Target, the sulfurtransferase complex subunit TusB from Acinetobacter: MSTLFLIQSDFAATPHILNKLQSLYMQDDFIILMGEAVQFITDAFLQTLNKIYLLETDCDTLMNLDIKNIEIIQYQDFAKLCIQHTRCISLK

Starting design, a 91-residue minibinder: GVVLEKDGGEIKLRDKDGYELIIEADSESSTLIISSDEDDYELETELEKEEIVEAWNELWEVLQSVFDEFEPANIPLEKLVLIVKVIIARR

The two are predicted to dock like this:
């Protein structure tokens, strides 16, 4: 059973939240990075992961960045991911 | 199963046991309210009138897409609340 992590922290809290995520994350867990937390996409831990989901509405932050391990999703996809995972943890 | 209704400023889900999830938009007070028999969630937002309409239409489209793929009776209410909260916060 894998966990879906929703990273919803503001800019100031995100470094601490990413440290917490690293301590909780297990192989095959899913991550959706949202809002101001998207500004931390280049974080060293996040860049070790195979895939990170981002909402299309948050993609402006990625302008001029060449990030290989992201998948852009819409709200419909977000909702389906939430339903498909019995364990969802919101970090904010 | 669950019956999905859209009427004016309200989206209503009702399961076979009569429990309801109600999502309401009130353009007068700039609020979007989520309530259920099992869990009284109220989410207040400071959206402009046009933003409430846009958020409501977005929620409707998302819920239709979800219910095309998943049976509403198999979806925990807390997941629907989470989904609604994230969508309305996108403004």

The site centres on a TusB helix that presents Y75, F78, A79, C82 and I83 as a largely nonpolar surface, edged by the polar Q76, K80 and Q84. The helix runs into a loop at H85 and T86, and target strand residues such as L6 lie alongside. Every structure here is computed, and every outcome is inferred from those models rather than measured.

The starting binder meets this site with two helices. The first contributes E58, V62, S65, V66, E69 and F70, the second contributes K79, L82, I83, V86 and I87, and I75 reaches in from the loop between them. Each step makes one mutation in the best design so far, and only improvements are carried forward.

Step 1 is F70Y, in the binder's first helix, and predicted binding stays about the same. The phenylalanine rests against target K80, I83 and Q84. Tyrosine keeps the contact with I83 and hydrogen-bonds to Q84, but no longer lies against K80. The polar gain may roughly offset the lost packing, and F70 stays.

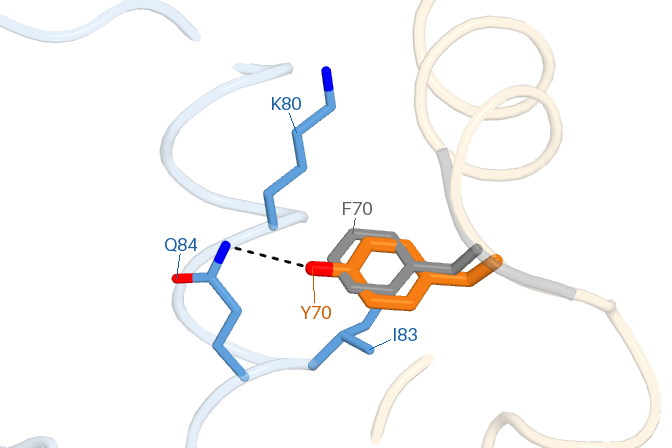
F70Y beside target K80, I83 and Q84, with the old side chain in gray, the new one in orange and target residues in blue. Throughout, dashed lines are the polar contacts of just the one model drawn; the discussion ignores those that don't recur across predictions.

Step 2 makes I83L in the binder's second helix, and the design is predicted to bind worse. The isoleucine sits against target A79, C82 and I83, whereas leucine shifts to F78 and A79. Binder S65 also loses its hydrogen bond to target K80. The two side chains are equal in size, so the position of the branch probably matters for the fit. Isoleucine is retained.

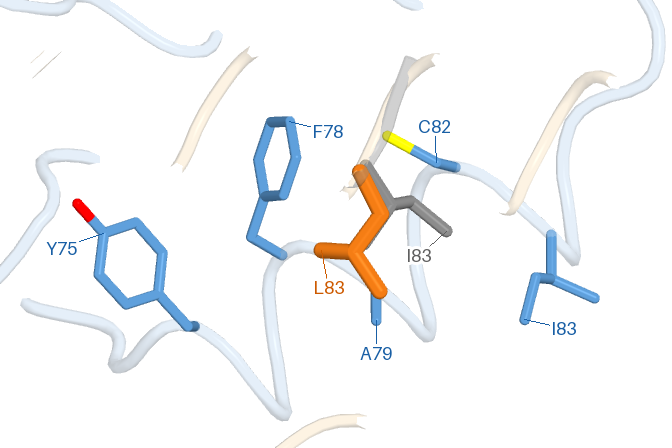
Binder mutation I83L among target Y75, F78, A79, C82 and I83.

With Q64L in step 3, the modelled interaction gets stronger. Neither side chain at this first-helix position is in steady contact with TusB, and the gains appear on the second helix. Binder K79 adds a hydrogen bond to the backbone of target T86, binder L82 meets target C88, and binder R90 meets target L55. Leucine favours helices and may help settle the binder's fold, though that is an inference. Q64L is carried forward.

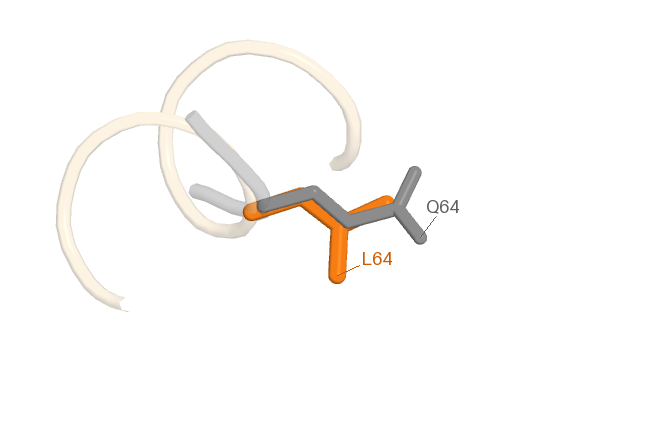
Q64L, with no target residue close enough to be drawn.

Step 4, E58Q in the first helix, has an essentially neutral predicted effect. Glutamate and glutamine both lean on target Y75. They have nearly the same shape and both end in a polar group, which suggests that the negative charge itself contributes little here. The design keeps E58.

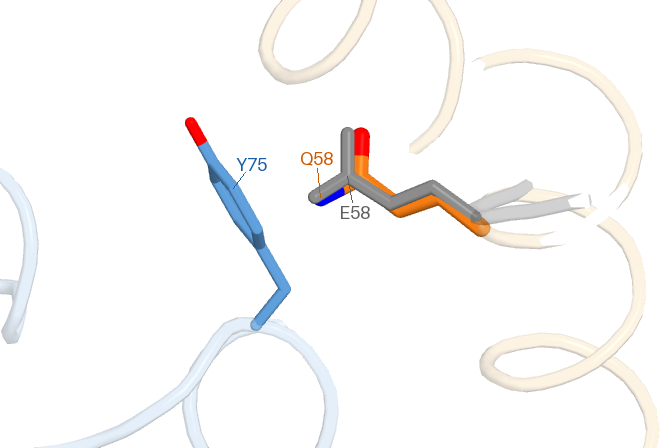
E58Q next to target Y75.

Step 5 tries F70Y again, now alongside L64, and the design is predicted to bind more weakly. Tyrosine once more touches target I83 and trades packing against K80 and Q84 for a hydrogen bond to Q84. This time other contacts go too: binder E69 stops packing against target K80, binder K79 loses the backbone of target T86, and binder I83 leaves target F78. A mutation that is neutral in one background can be costly in another, and F70 remains.

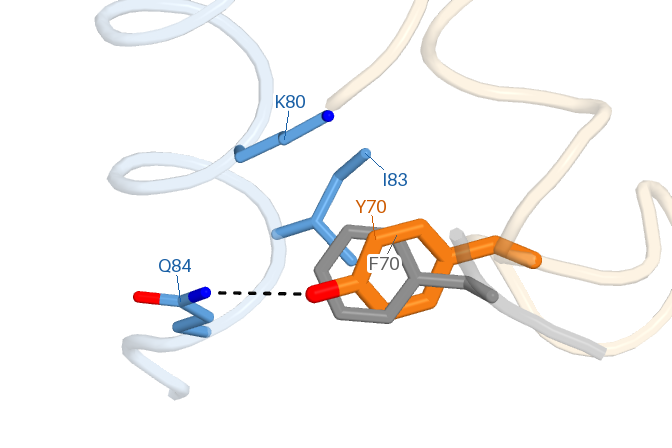
F70Y in the L64 background, with target K80, I83 and Q84.

For E42V, in step 6, the predicted effect is negative. The position lies on a binder strand, and neither residue holds a contact with TusB. Even so, binder K79, L82 and I83 lose their respective contacts with target T86, C88 and F78. The mutation may disturb how the fold supports the second helix, but the contacts do not show how. It is dropped.

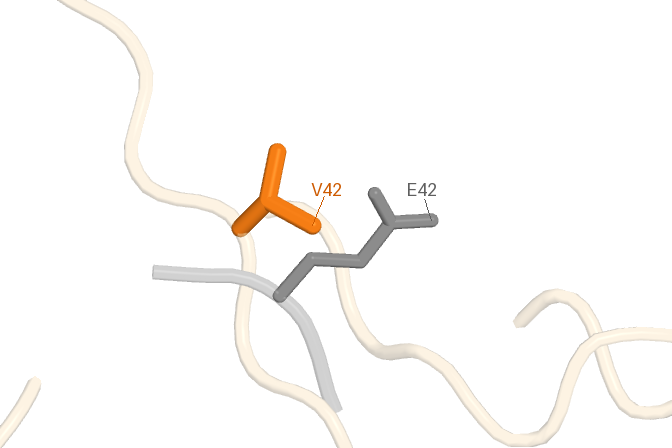
E42V, with no target residue near enough to show.

Step 7 brings R90N to the end of the second helix, and the modelled interaction gets weaker. Arginine lies along target L55 and Y75, hydrogen-bonds to T57 and Y75, and forms a salt bridge with D58. Asparagine makes hydrogen bonds to target D58, Y75 and the backbone of G35, but gives up the packing and the charge pair. Binder K79 also loses its bond to target T86. Arginine's long stem and charged tip seem to suit this mixed patch better, and R90 stays.

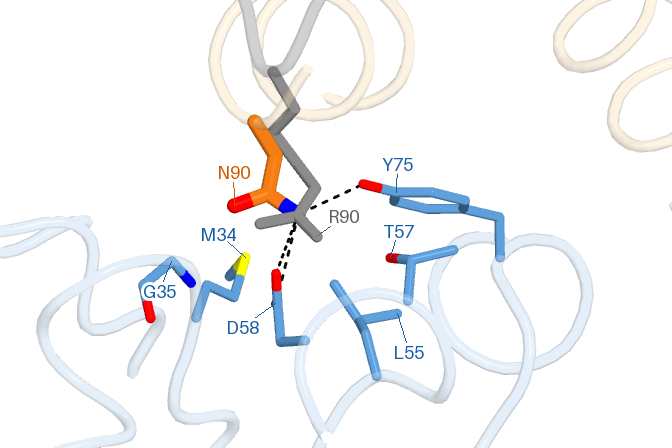
R90N among target M34, G35, L55, T57, D58 and Y75.

In step 8, K85E reverses a charge on the second helix and is predicted to bind worse. The lysine has no lasting partner on TusB, while glutamate forms a salt bridge with target K92. Meanwhile binder K79 loses contact with target I83 and T86, and binder L82 with target C88. A charge pair with the target's terminal residue is plausibly worth less than these more central contacts. K85 is kept.

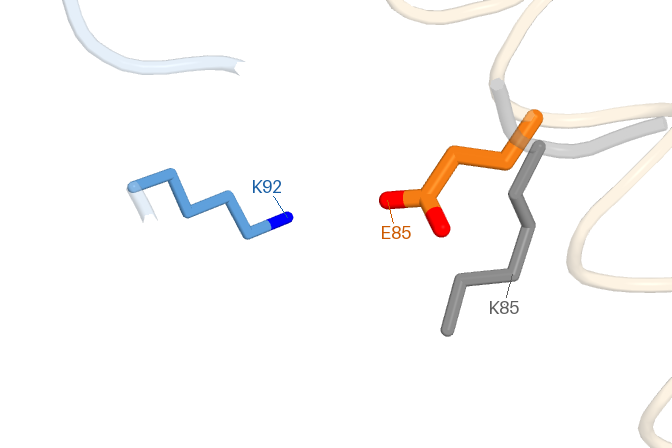
K85E and target K92.

Step 9 is E58M, and its predicted effect is negative. Methionine rests on target Y75 just as glutamate does, so the contacts do not explain the result. Since glutamine is tolerated here, this binder position may prefer a polar tip, charged or not. The best design so far is unchanged.

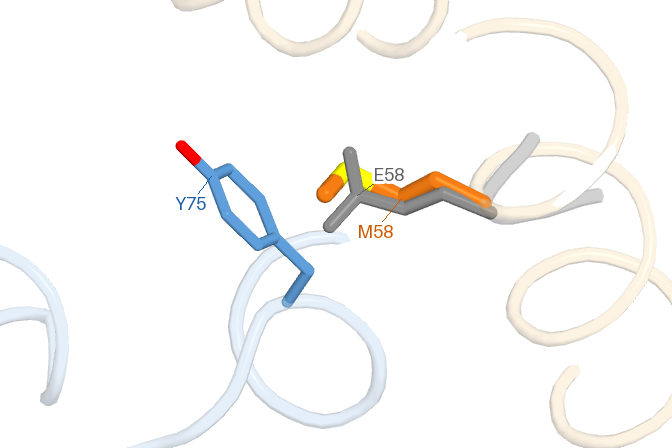
E58M beside target Y75.

V66I, in step 10, leaves the modelled interaction about as strong as before. From the first helix, valine touches target I83, and the larger isoleucine reaches target A79 as well. Both are branched and nonpolar, and either appears adequate for this surface. The added contact brings no clear benefit, so V66 remains.

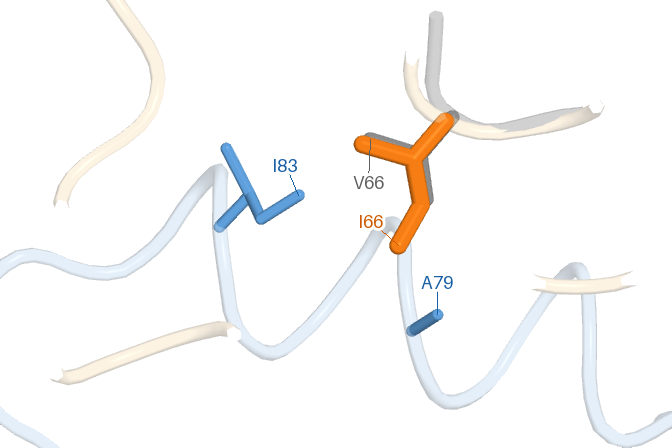
V66I with target A79 and I83.

Step 11 places E71G in the loop between the binder's helices, and the design is predicted to bind more tightly. Neither residue engages TusB steadily, but binder V66 now reaches target A79. Glycine allows backbone angles that other residues disfavour and may let the helices seat more comfortably. The new contact is unlikely to be the whole reason, since V66I makes it too without a gain. E71G joins Q64L in the best design so far.

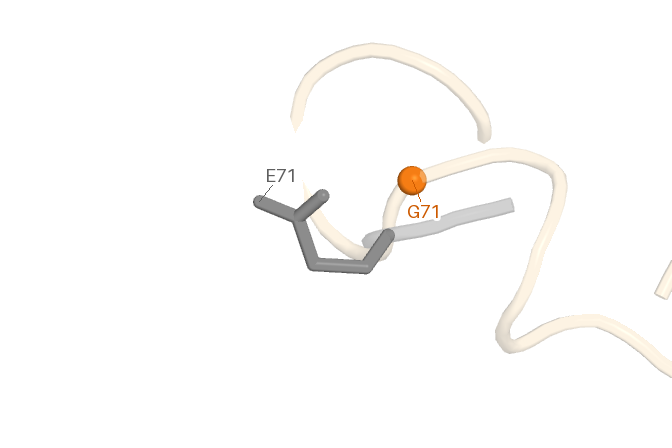
E71G, with no target residue within drawing range.

Step 12 makes K79E in the second helix, and the modelled interaction gets much weaker. Lysine lies against target C82 and I83 and hydrogen-bonds to the backbone of C82, H85 and T86. Here the target helix ends, leaving carbonyl oxygens that typically welcome a positive donor. Glutamate cannot donate to them and is probably repelled, and it only grazes target C82, I83, H85 and C88. A contact gained between binder V62 and target Q76 does not compensate, and K79 stays.

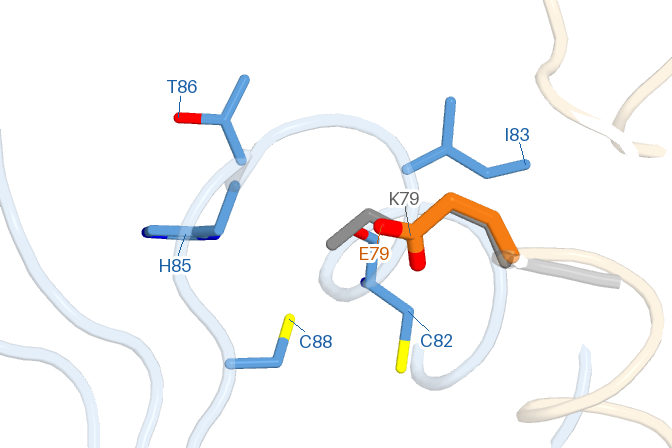
K79E near target C82, I83, H85, T86 and C88.

With L82V in step 13, the design is predicted to bind worse. Leucine extends from the second helix to L6 on a target strand, which the shorter valine hardly reaches. Binder R90 also stops packing against target L55 and Y75, although binder V62 picks up target Q76. Nonpolar character apparently needs enough length to be useful here, and the mutation is set aside.

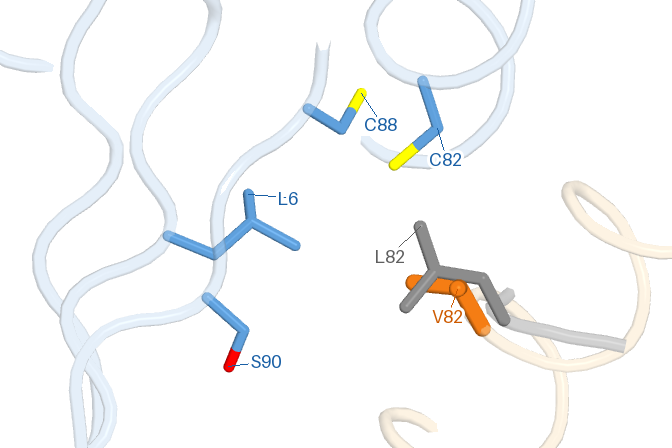
L82V facing target L6, C82, C88 and S90.

Step 14, L82N, has a strongly negative predicted effect. Asparagine loses leucine's contact with target L6 and finds no stable replacement. Binder I75, K79 and V86 also lose their respective contacts with target I83, T86 and M34, while binder V62 again gains target Q76. Taken with valine, this suggests that shortening the side chain is costly and making it polar is costlier still. L82 is retained.

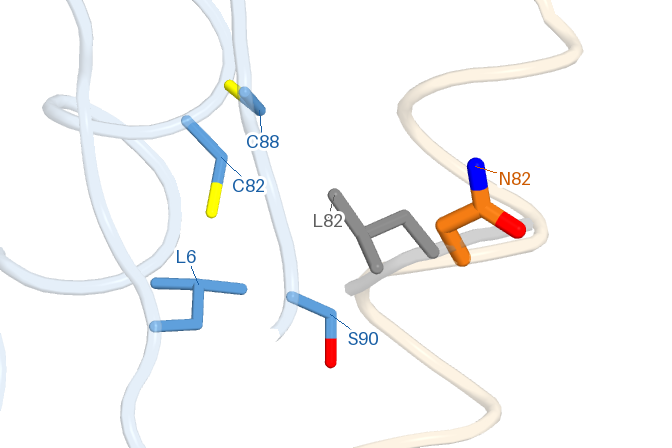
L82N facing target L6, C82, C88 and S90.

In step 15, K79L is predicted to bind far more weakly. The complex is not modelled reliably enough to describe leucine's contacts. Its side chain cannot reproduce lysine's hydrogen bonds to the backbone of target C82, H85 and T86, which is a likely part of the explanation. The design keeps lysine.

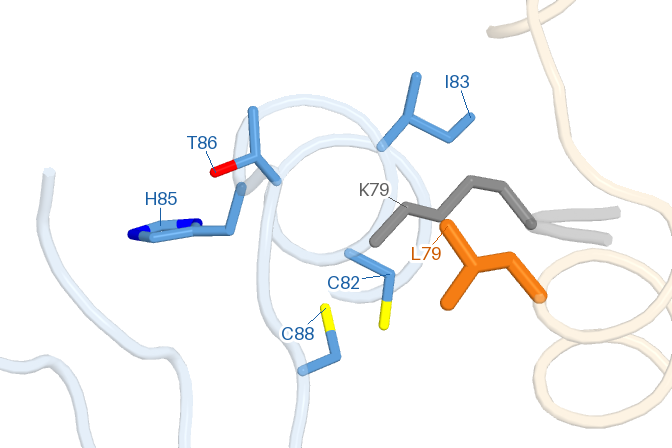
K79L with target C82, I83, H85, T86 and C88.

Step 16 is K79Y, and the design is predicted to bind much worse. Tyrosine fits against target C82, I83, H85 and C88 and hydrogen-bonds to the backbone of H85 and T86, and binder V62 gains target Q76. Missing are lysine's bond to the target C82 backbone and its positive charge. Glutamate, leucine and tyrosine all lack that charge, so a cation at the end of the target helix may matter more than broad contact. K79 stays.

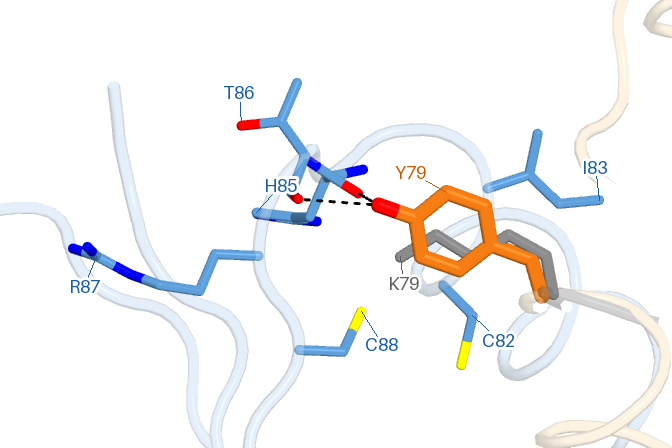
K79Y among target C82, I83, H85, T86, R87 and C88.

Step 17 makes I52L in the first helix, and the predicted effect is positive. Neither residue has a steady contact with TusB, so the interface offers no explanation. Leucine's greater preference for helices, or a better fit within the binder, could be responsible. I52L is kept.

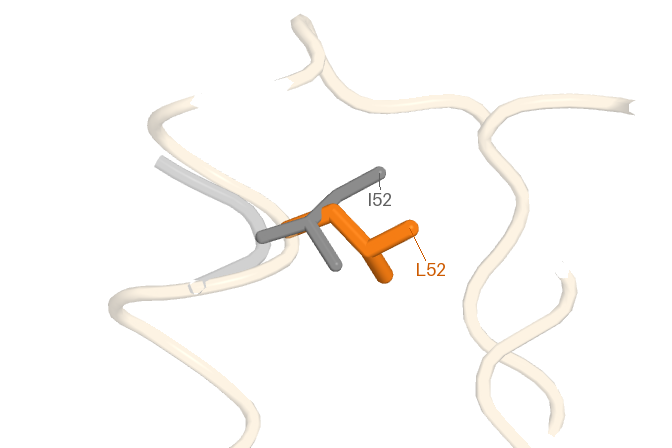
I52L, with no target residue close enough to appear.

The best design overall carries I52L, Q64L and E71G, and is predicted to bind far better than the start.

Final sequence: GVVLEKDGGEIKLRDKDGYELIIEADSESSTLIISSDEDDYELETELEKEELVEAWNELWEVLLSVFDEFGPANIPLEKLVLIVKVIIARR

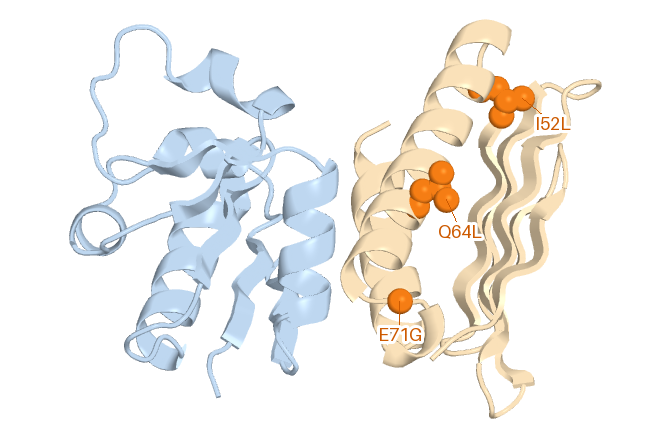
The whole final complex, with TusB in pale blue, the binder in pale orange and the side chains changed by I52L, Q64L and E71G as orange spheres.

Against TusB, the predictions favour a nonpolar centre with positively charged anchors at both ends of the binder's second helix. Binder position 79 wants lysine, bonding to the backbone where the target helix ends. Position 90 does better with arginine than asparagine, pairing with target D58 while lying along L55 and Y75. Between them, binder position 82 needs leucine's nonpolar reach to target L6, and position 83 prefers isoleucine to leucine. Binder V86 and I87 cover target M34, F78 and Y75, though no alternatives are tested.

On the binder's first helix, the predictions accept glutamate or glutamine at 58 and valine or isoleucine at 66, with phenylalanine the safer choice at 70. They argue against replacing K79, putting a shorter or polar residue at 82, using methionine at 58 or valine at 42, and trading central contacts for a peripheral salt bridge at 85. All the predicted gains come from positions without steady target contact, so the favoured binder keeps its interface side chains and supports them with helical leucines at 52 and 64 and a loop glycine at 71.